User: How can a small helical protein cover the greasy side chains on a target's strands while also suiting the histidines and charged groups around them? The target is an MBL fold metallo-hydrolase from Bacillota, and the binder is a 76-residue minibinder.

Target sequence: MGLTKLTDNICFLPHEPERDRPMLAYVQGEKYSLAIDAGYSASHVKDFYEALIANNFGEPDFTVITHWHYDHTFGLHAVKGVSIAHKKTNLFLKEQQDKARDKTYIDLLKKDDIHFAKEYAQRNELNIVMSDLEFVGDITLNSIGHLDSTAEQN

Starting binder: SEKLITKEEFKETAEKSGSKYAKYFLDQLEKHGGDEVSLADFISIILNAADDIMEDGDPDDEFHLIILQIFALFVN

Backbone model:
């Protein structure tokens, strides 16, 4: 499945329904590029980045994570640049990171979701991480604005 | 330093999208102060819209597509 271009600056790697892999979207700004979601696995991110490079786009400078579902987030450890997610998403990911320390939990996920089992049957490392920057109601982006993660520490 | 779009451009694009997710973006846009939307504002709108969508169900590809349609305003 190759990259679909909507404009010279906007494209996506299509949804793969037989793998339950969601669409991964990309926008090339004037200075920086932005991706939407981190996908199912490192393999999913790799396929996305290879498609971007093959079409003369760069690896994303920023990746925005829309929500917590693991087919949108479990590729996050393989994402380049700076990732951004809502606090609620990161709370869920932290819980999943803690649960995944127990291999029986991973086996349960594979039992309950055939697409998860297929995605992680190969050499995909399950490494659940949170985003680099966390949204709690306000952020500033350096792609077209300035990111200031220090605001979250107050 | 970044391109701004108007609330009216945003609203027109969301309404013309035909997306079932347009209402979530329009609701968040209505809460936005001022007549202009920066990219940072739009990312806040995306994240808050996604949070609201999750209360009603699981987002599908149409959510990504409406995001891209609105992003087109910032890159043209």
């Amino acid at each position: 499945m190759g990259l679909t271009k909507l404009t010279d600056n906007i494209c996506f790697l299509p949804h793969e329904p037989e793998r339950d892999r969601p669409m991964l979207a990309y926008v090339q700004g004037e200075k920086y590029s932005l991706a939407i979601d981190a996908g199912y696995s490192a393999s999913h991110v790799k396929d996305f980045y290879e498609a971007l490079i093959a079409n003369n786009f760069g690896e994303p400078d920023f990746t925005v994570i829309t929500h917590w579902h693991y087919d949108h987030t479990f590729g996050l450890h393989a994402v380049k640049g700076v990732s951004i997610a809502h606090k609620k998403t990161n709370l869920f990911l932290k819980e999943q990171q803690d649960k995944a320390r127990d291999k029986t939990y991973i086996d349960l996920l594979k039992k309950d979701d055939i697409h998860f089992a297929k995605e992680y049957a190969q050499r995909n490392e399950l490494n659940i991480v949170m985003s680099d920057l966390e949204f709690v109601g306000d952020i500033t982006l350096n792609s077209i604005g300035h990111l200031d993660s220090t605001a979250e520490q107050n | 330093s970044e391109k701004l779009i108007t609330k009216e451009e945003f609203k027109e694009t969301a309404e013309k999208s035909g997306s079932k997710y347009a209402k979530y973006f329009l609701d968040q846009l209505e809460k936005h102060g001022g007549d202009e939307v920066s990219l940072a504002d739009f990312i806040s709108i995306i994240l808050n819209a996604a949070d609201d969508i999750m209360e009603d169900g699981d987002p599908d590809d149409e959510f990504h597509l409406i995001i891209l349609q609105i992003f087109a305003l910032f890159v043209n």

Reply: Nonpolar surfaces gain from excluding water, whereas polar groups need new partners when they lose it. The starting binder meets this mixed surface with helices 3 and 4 and the loop between them. All structures and binding effects described here are computed predictions, not laboratory measurements.

User: What does Glu2→Phe/Asn48→Lys/Ala72→Leu do to the binder?

Reply: Predicted binding is essentially unchanged. Near the binder's N-terminus, Phe2 reaches target Val27 and Gly29. Lys48 on helix 3 trades target Phe135 for Asp138, and Leu72 on helix 4 rests against target Thr7 and Ile10. Binder Leu47 loses target Val64, perhaps offsetting these gains. The starting design remains the running best.

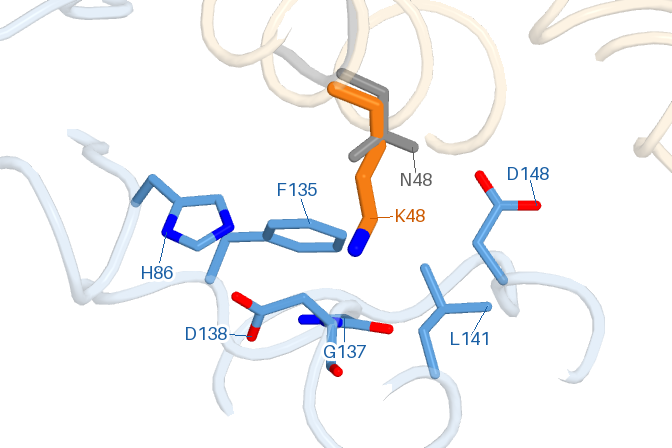
Asn48→Lys near target Phe135 and Asp138, with the old side chain gray, the new one orange and target residues blue. Only one of the repeated predictions is pictured each time, with dashes for its possible hydrogen bonds; a bond that most other predictions lack is treated as absent in the text.

User: And Glu2→His/Ala50→Ile/Asp61→Glu?

Reply: This variant ranks worse, and it cannot be placed reliably on the target. Originally, binder Ala50 sits against target Thr66, and binder Asp61 hydrogen-bonds to target His15. Larger side chains may fit poorly at either spot, but no single mutation can be blamed.

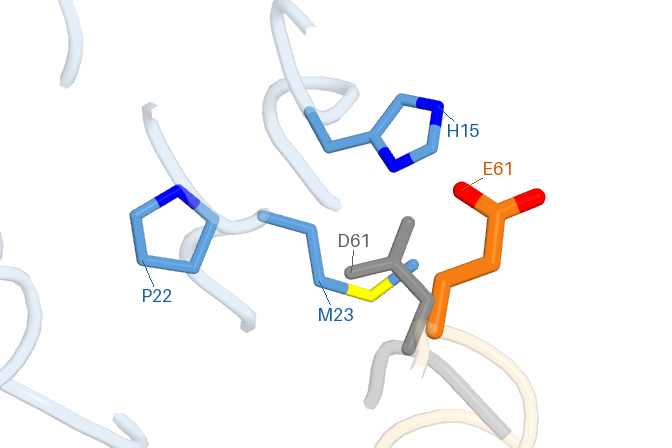
Asp61→Glu beside target His15, Pro22 and Met23.

User: How does Glu2→Pro/Ser44→Asn/Val75→Phe fare?

Reply: It is predicted to be harmless, though without benefit, and is not kept. Binder Pro2 makes no lasting contact, and Asn44 meets target Phe135 as serine does. On helix 4, Phe75 exchanges target Asn9 and Ile10 for Val27, Gln28 and Gly29, apparently an even trade.

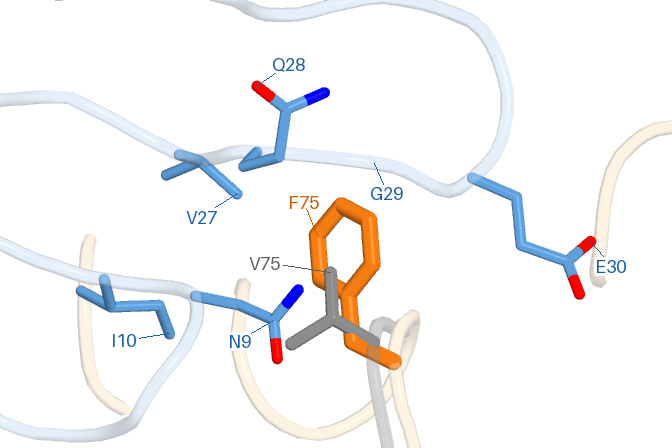
Val75→Phe with target Asn9, Ile10, Val27, Gln28 and Gly29.

User: What about Asn48→Lys/His64→Asn/Ala72→Gly?

Reply: Predicted binding is reduced, and the bound arrangement is uncertain. In the running best, His64 on helix 4 lies against target Met23 and Ile36 and hydrogen-bonds to Asp37. The smaller asparagine may fill that space poorly, while the flexibility of Gly72 could loosen the same helix.

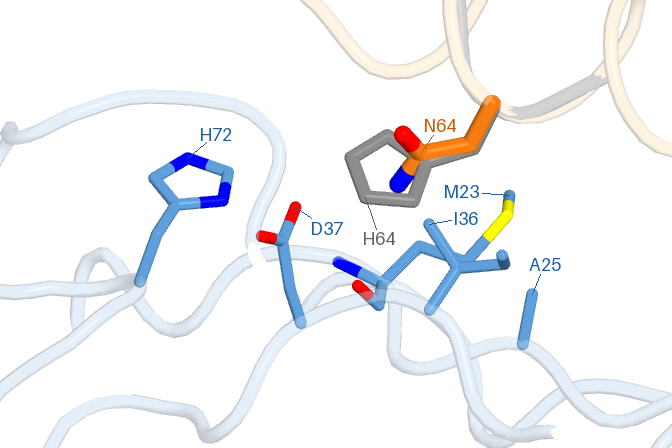
His64→Asn, overlaid on the earlier design's pose, near target Met23, Ile36 and Asp37.

User: What comes of Ile43→Leu/Asp58→Phe/Leu68→Phe?

Reply: The combination is computed to be unfavorable, with no dependable placement. All three original residues touch the target: Ile43 at target Leu34 and Val64, Asp58 through a hydrogen bond to target His69, and Leu68 among target Leu6, Ile10, Phe12 and Ala25. A phenylalanine side chain cannot make that hydrogen bond, and it may be too bulky at position 68.

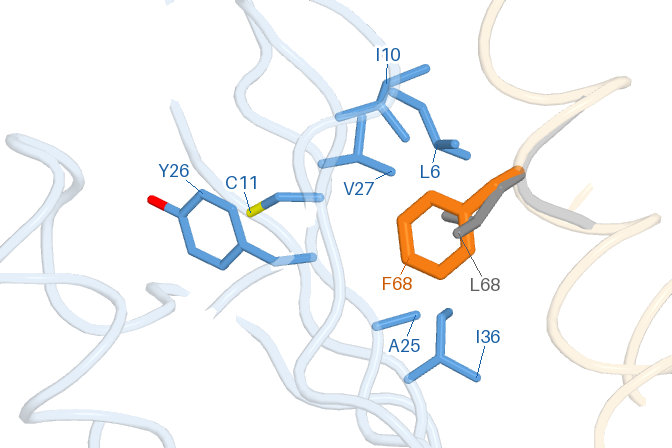
Leu68→Phe, overlaid on the earlier design's pose, among target Leu6, Ile10 and Ala25.

User: What does Ala40→Leu, on helix 3, do alone?

Reply: It ranks far better and becomes the running best. Its own contacts do not explain this, since alanine only grazes target Leu141 and leucine has no persistent partner. Elsewhere, binder Phe71 gains target Ile36 and binder Val75 gains target Val27, so leucine might act indirectly by adjusting how the helices sit.

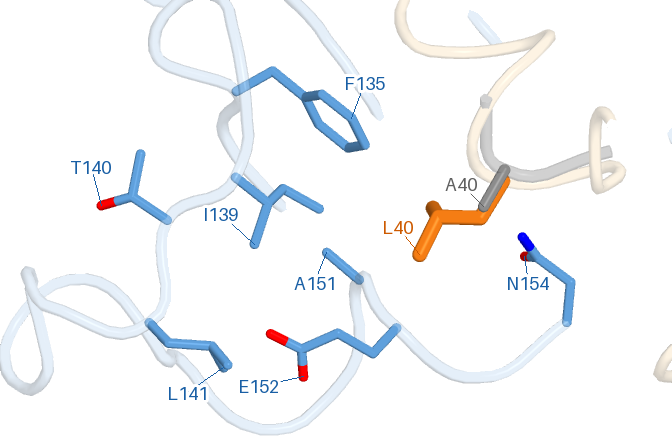
Ala40→Leu with target Phe135, Ile139 and Leu141.

User: With Leu40 in place, how does Ala14→Val/Asn48→Ser/Met54→Glu compare?

Reply: Predicted binding is greatly reduced. Met54 on helix 3 lies across target His67, Trp68 and His69. Glutamate adds a hydrogen bond to Trp68 but loses His69, and taking its charge out of water may cost more than the bond repays. Binder Val14 stays off the target and Ser48 only brushes it, though either could contribute.

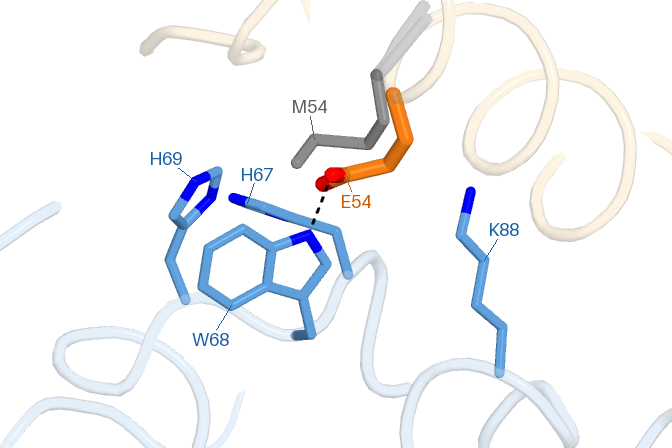
Met54→Glu against target His67, Trp68 and His69.

User: And Leu47→Phe/His64→Ile/Ile66→Val?

Reply: This set is predicted to be helpful, and all three mutations carry forward. Phe47 on helix 3 keeps target Val64 and Phe135 while extending to Ala85 and His86. Binder Ile64 retains target Met23 but gives up Ile36 and the Asp37 hydrogen bond, and binder Val66 has no regular target partner. Binder Ile46 replaces Ala50 against target Thr66, while binder Asp51 packs less against target Lys88. The ring's wider reach is a plausible cause, but it is not isolated.

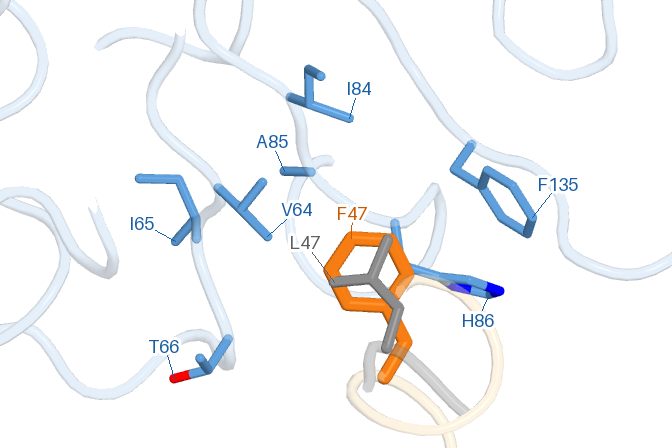
Leu47→Phe among target Val64, Ala85, His86 and Phe135.

User: What happens with Asp61→Glu/Leu65→Glu/Phe71→His, all on helix 4?

Reply: The variant ranks far worse and has no trustworthy bound structure. In the running best, Asp61 touches target His15 and Met23, Leu65 covers target Phe12 and Met23, and Phe71 covers target Val27, Leu34 and Ile36. A charge and a polar ring probably suit those last two greasy patches poorly.

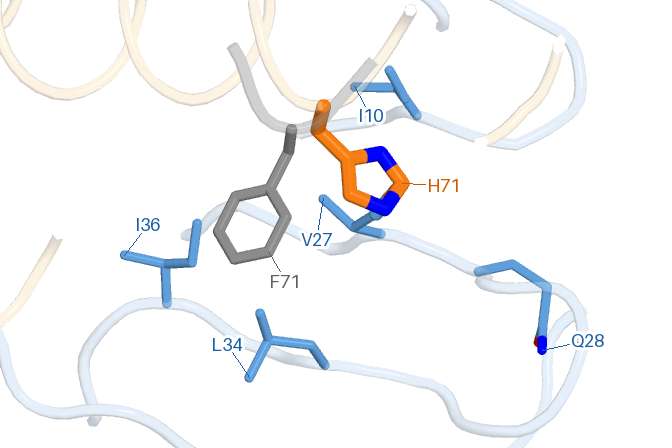
Phe71→His near target Val27, Leu34 and Ile36.

User: What is the effect of Glu36→Lys?

Reply: Predicted binding is about the same, so the running best stands. Neither side chain at this binder loop position engages the target steadily, which may be why reversing the charge matters little.

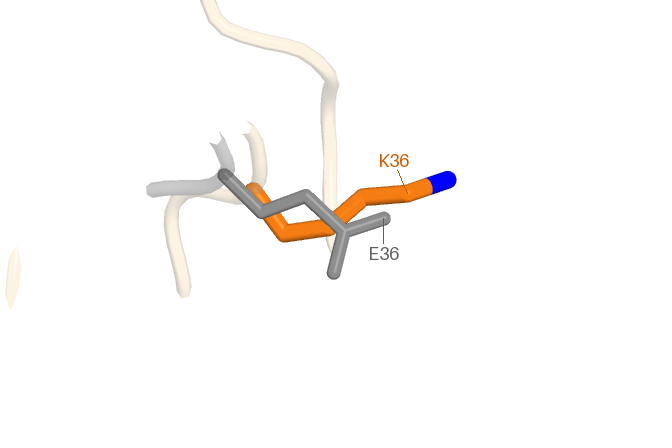
Glu36→Lys, with no target residue close enough to draw.

User: And Phe63→Leu, on helix 4?

Reply: That mutation is predicted to be harmful. Phenylalanine rests on target Thr66, which leucine hardly reaches. Binder Ile46 also loses Thr66, and binder Ile43 loses target Val64. New packing at target Ile84, Lys88 and Phe135 does not compensate, suggesting that the ring helps seat both helices.

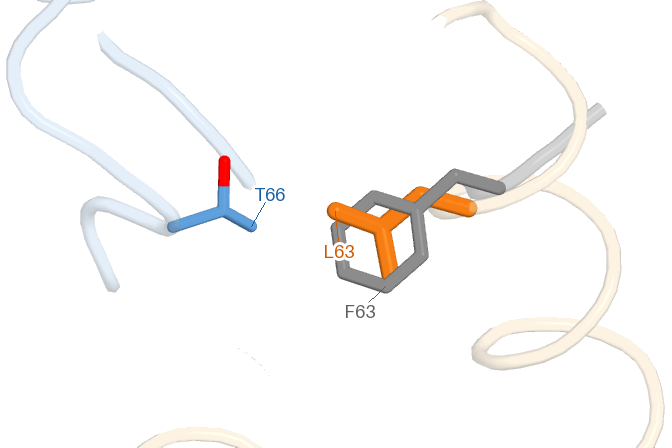
Phe63→Leu beside target Thr66.

User: How about Gly34→Asp?

Reply: It is computed to be neutral and is not kept. This binder loop position has no lasting target contact before or after, and it seems to tolerate a charged side chain.

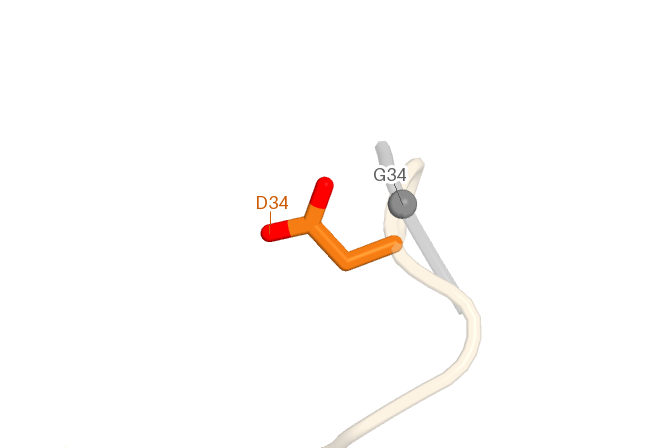
Gly34→Asp, with no target residue within drawing range.

User: Where does Val37→Leu/Ala49→Val/Phe71→Met land?

Reply: It ranks better and becomes the running best. The contacts offer no clear reason: binder Met71 keeps target Val27 but loses Leu34 and Ile36, while Leu37 in a binder loop and Val49 on helix 3 hold nothing on the target. Improved packing within the binder is possible, but the credit belongs to the set.

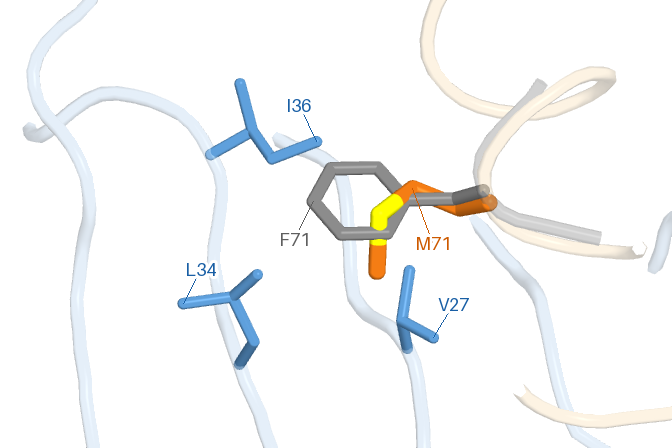
Phe71→Met with target Val27, Leu34 and Ile36.

User: What does Pro59→Ser do, in the loop between helices 3 and 4?

Reply: Predicted binding is reduced. Proline leans on target His67, whereas serine only skims it, and binder Met54 loses target Trp68. Binder Asp58 gains a hydrogen bond to target His69 and binder Met71 reaches target Leu34, without making up the difference. Proline's rigidity may hold this loop in a useful shape.

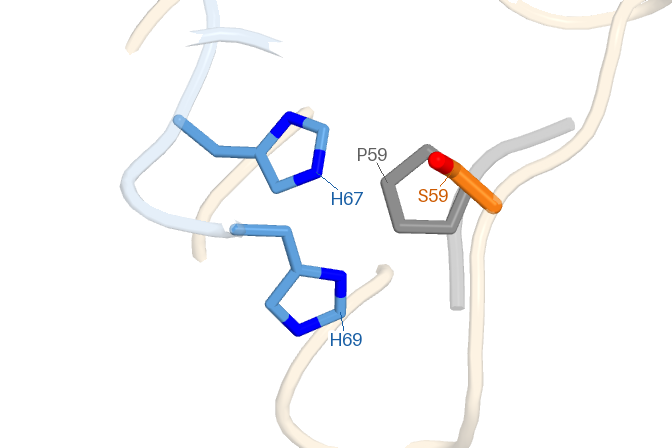
Pro59→Ser near target His67 and His69.

User: And Lys31→Tyr/His32→Met/Leu68→Lys?

Reply: This is computed to be strongly unfavorable, leaving the binder's placement unresolved. In the running best, positions 31 and 32 lie off the interface, but Leu68 nestles among target Leu6, Ile10 and Ala25. Burying lysine's charge there is the likeliest problem, although the other mutations could disturb the fold.

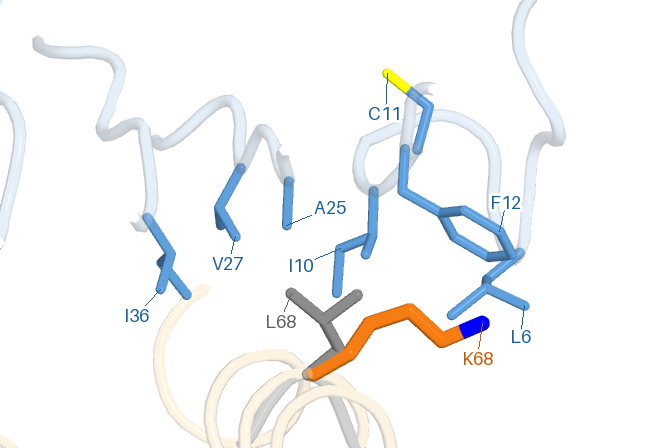
Leu68→Lys, overlaid on the earlier design's pose, among target Leu6, Ile10 and Ala25.

User: What about Asn48→Ser/Pro59→Ile/Ile64→Gln?

Reply: It ranks far worse. Binder Gln64 still touches target Met23 and adds hydrogen bonds to its backbone and to target Asp37. Binder Ile59 keeps target His67, and Ser48 loses only a faint contact. However, binder Asp58 slips off target His69, and binder Leu65 off target Phe12. Losing proline's constraint or burying an amide may outweigh the new bonds.

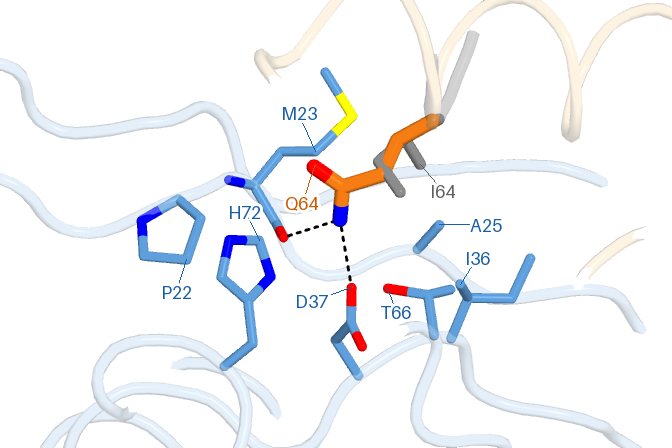
Ile64→Gln with target Met23, Ile36 and Asp37.

User: Which design is best overall?

Reply: The one carrying Val37→Leu/Ala40→Leu/Leu47→Phe/Ala49→Val/His64→Ile/Ile66→Val/Phe71→Met ranks far better than the start, and its interface is predicted with confidence.

Final binder: SEKLITKEEFKETAEKSGSKYAKYFLDQLEKHGGDELSLLDFISIIFNVADDIMEDGDPDDEFILVILQIMALFVN

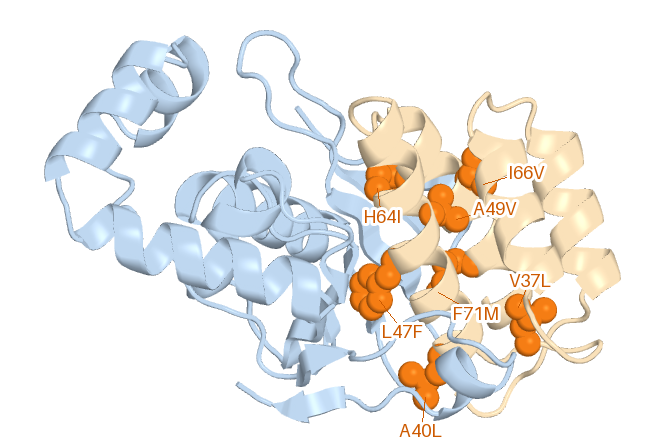
The whole final complex, with the target pale blue, the binder pale orange and side chains that differ from the start as orange spheres.

User: So what does this target want from a binder?

Reply: The predictions favor a broad nonpolar face with polar partners at its edges. On helix 3, that means Ile43 and an aromatic Phe47 over target Val64 and Phe135, with an uncharged Met54 across target His67, Trp68 and His69. On helix 4, Ile64 and Leu65 cover target Met23, Leu68 fits among target Leu6, Ile10 and Ala25, and Met71 and Val75 meet target Val27. At the edges, binder Asp51 forms a salt bridge with target Lys88, and binder Asp61 hydrogen-bonds to target His15.

Single mutations give the clearest support to the binder's Phe63 ring, its loop Pro59 and Leu40, which shows that a residue without steady target contact can matter greatly. Less directly, the combined variants argue against charges at binder positions 54, 65 and 68, and against assuming that extra hydrogen bonds or contacts will improve predicted binding.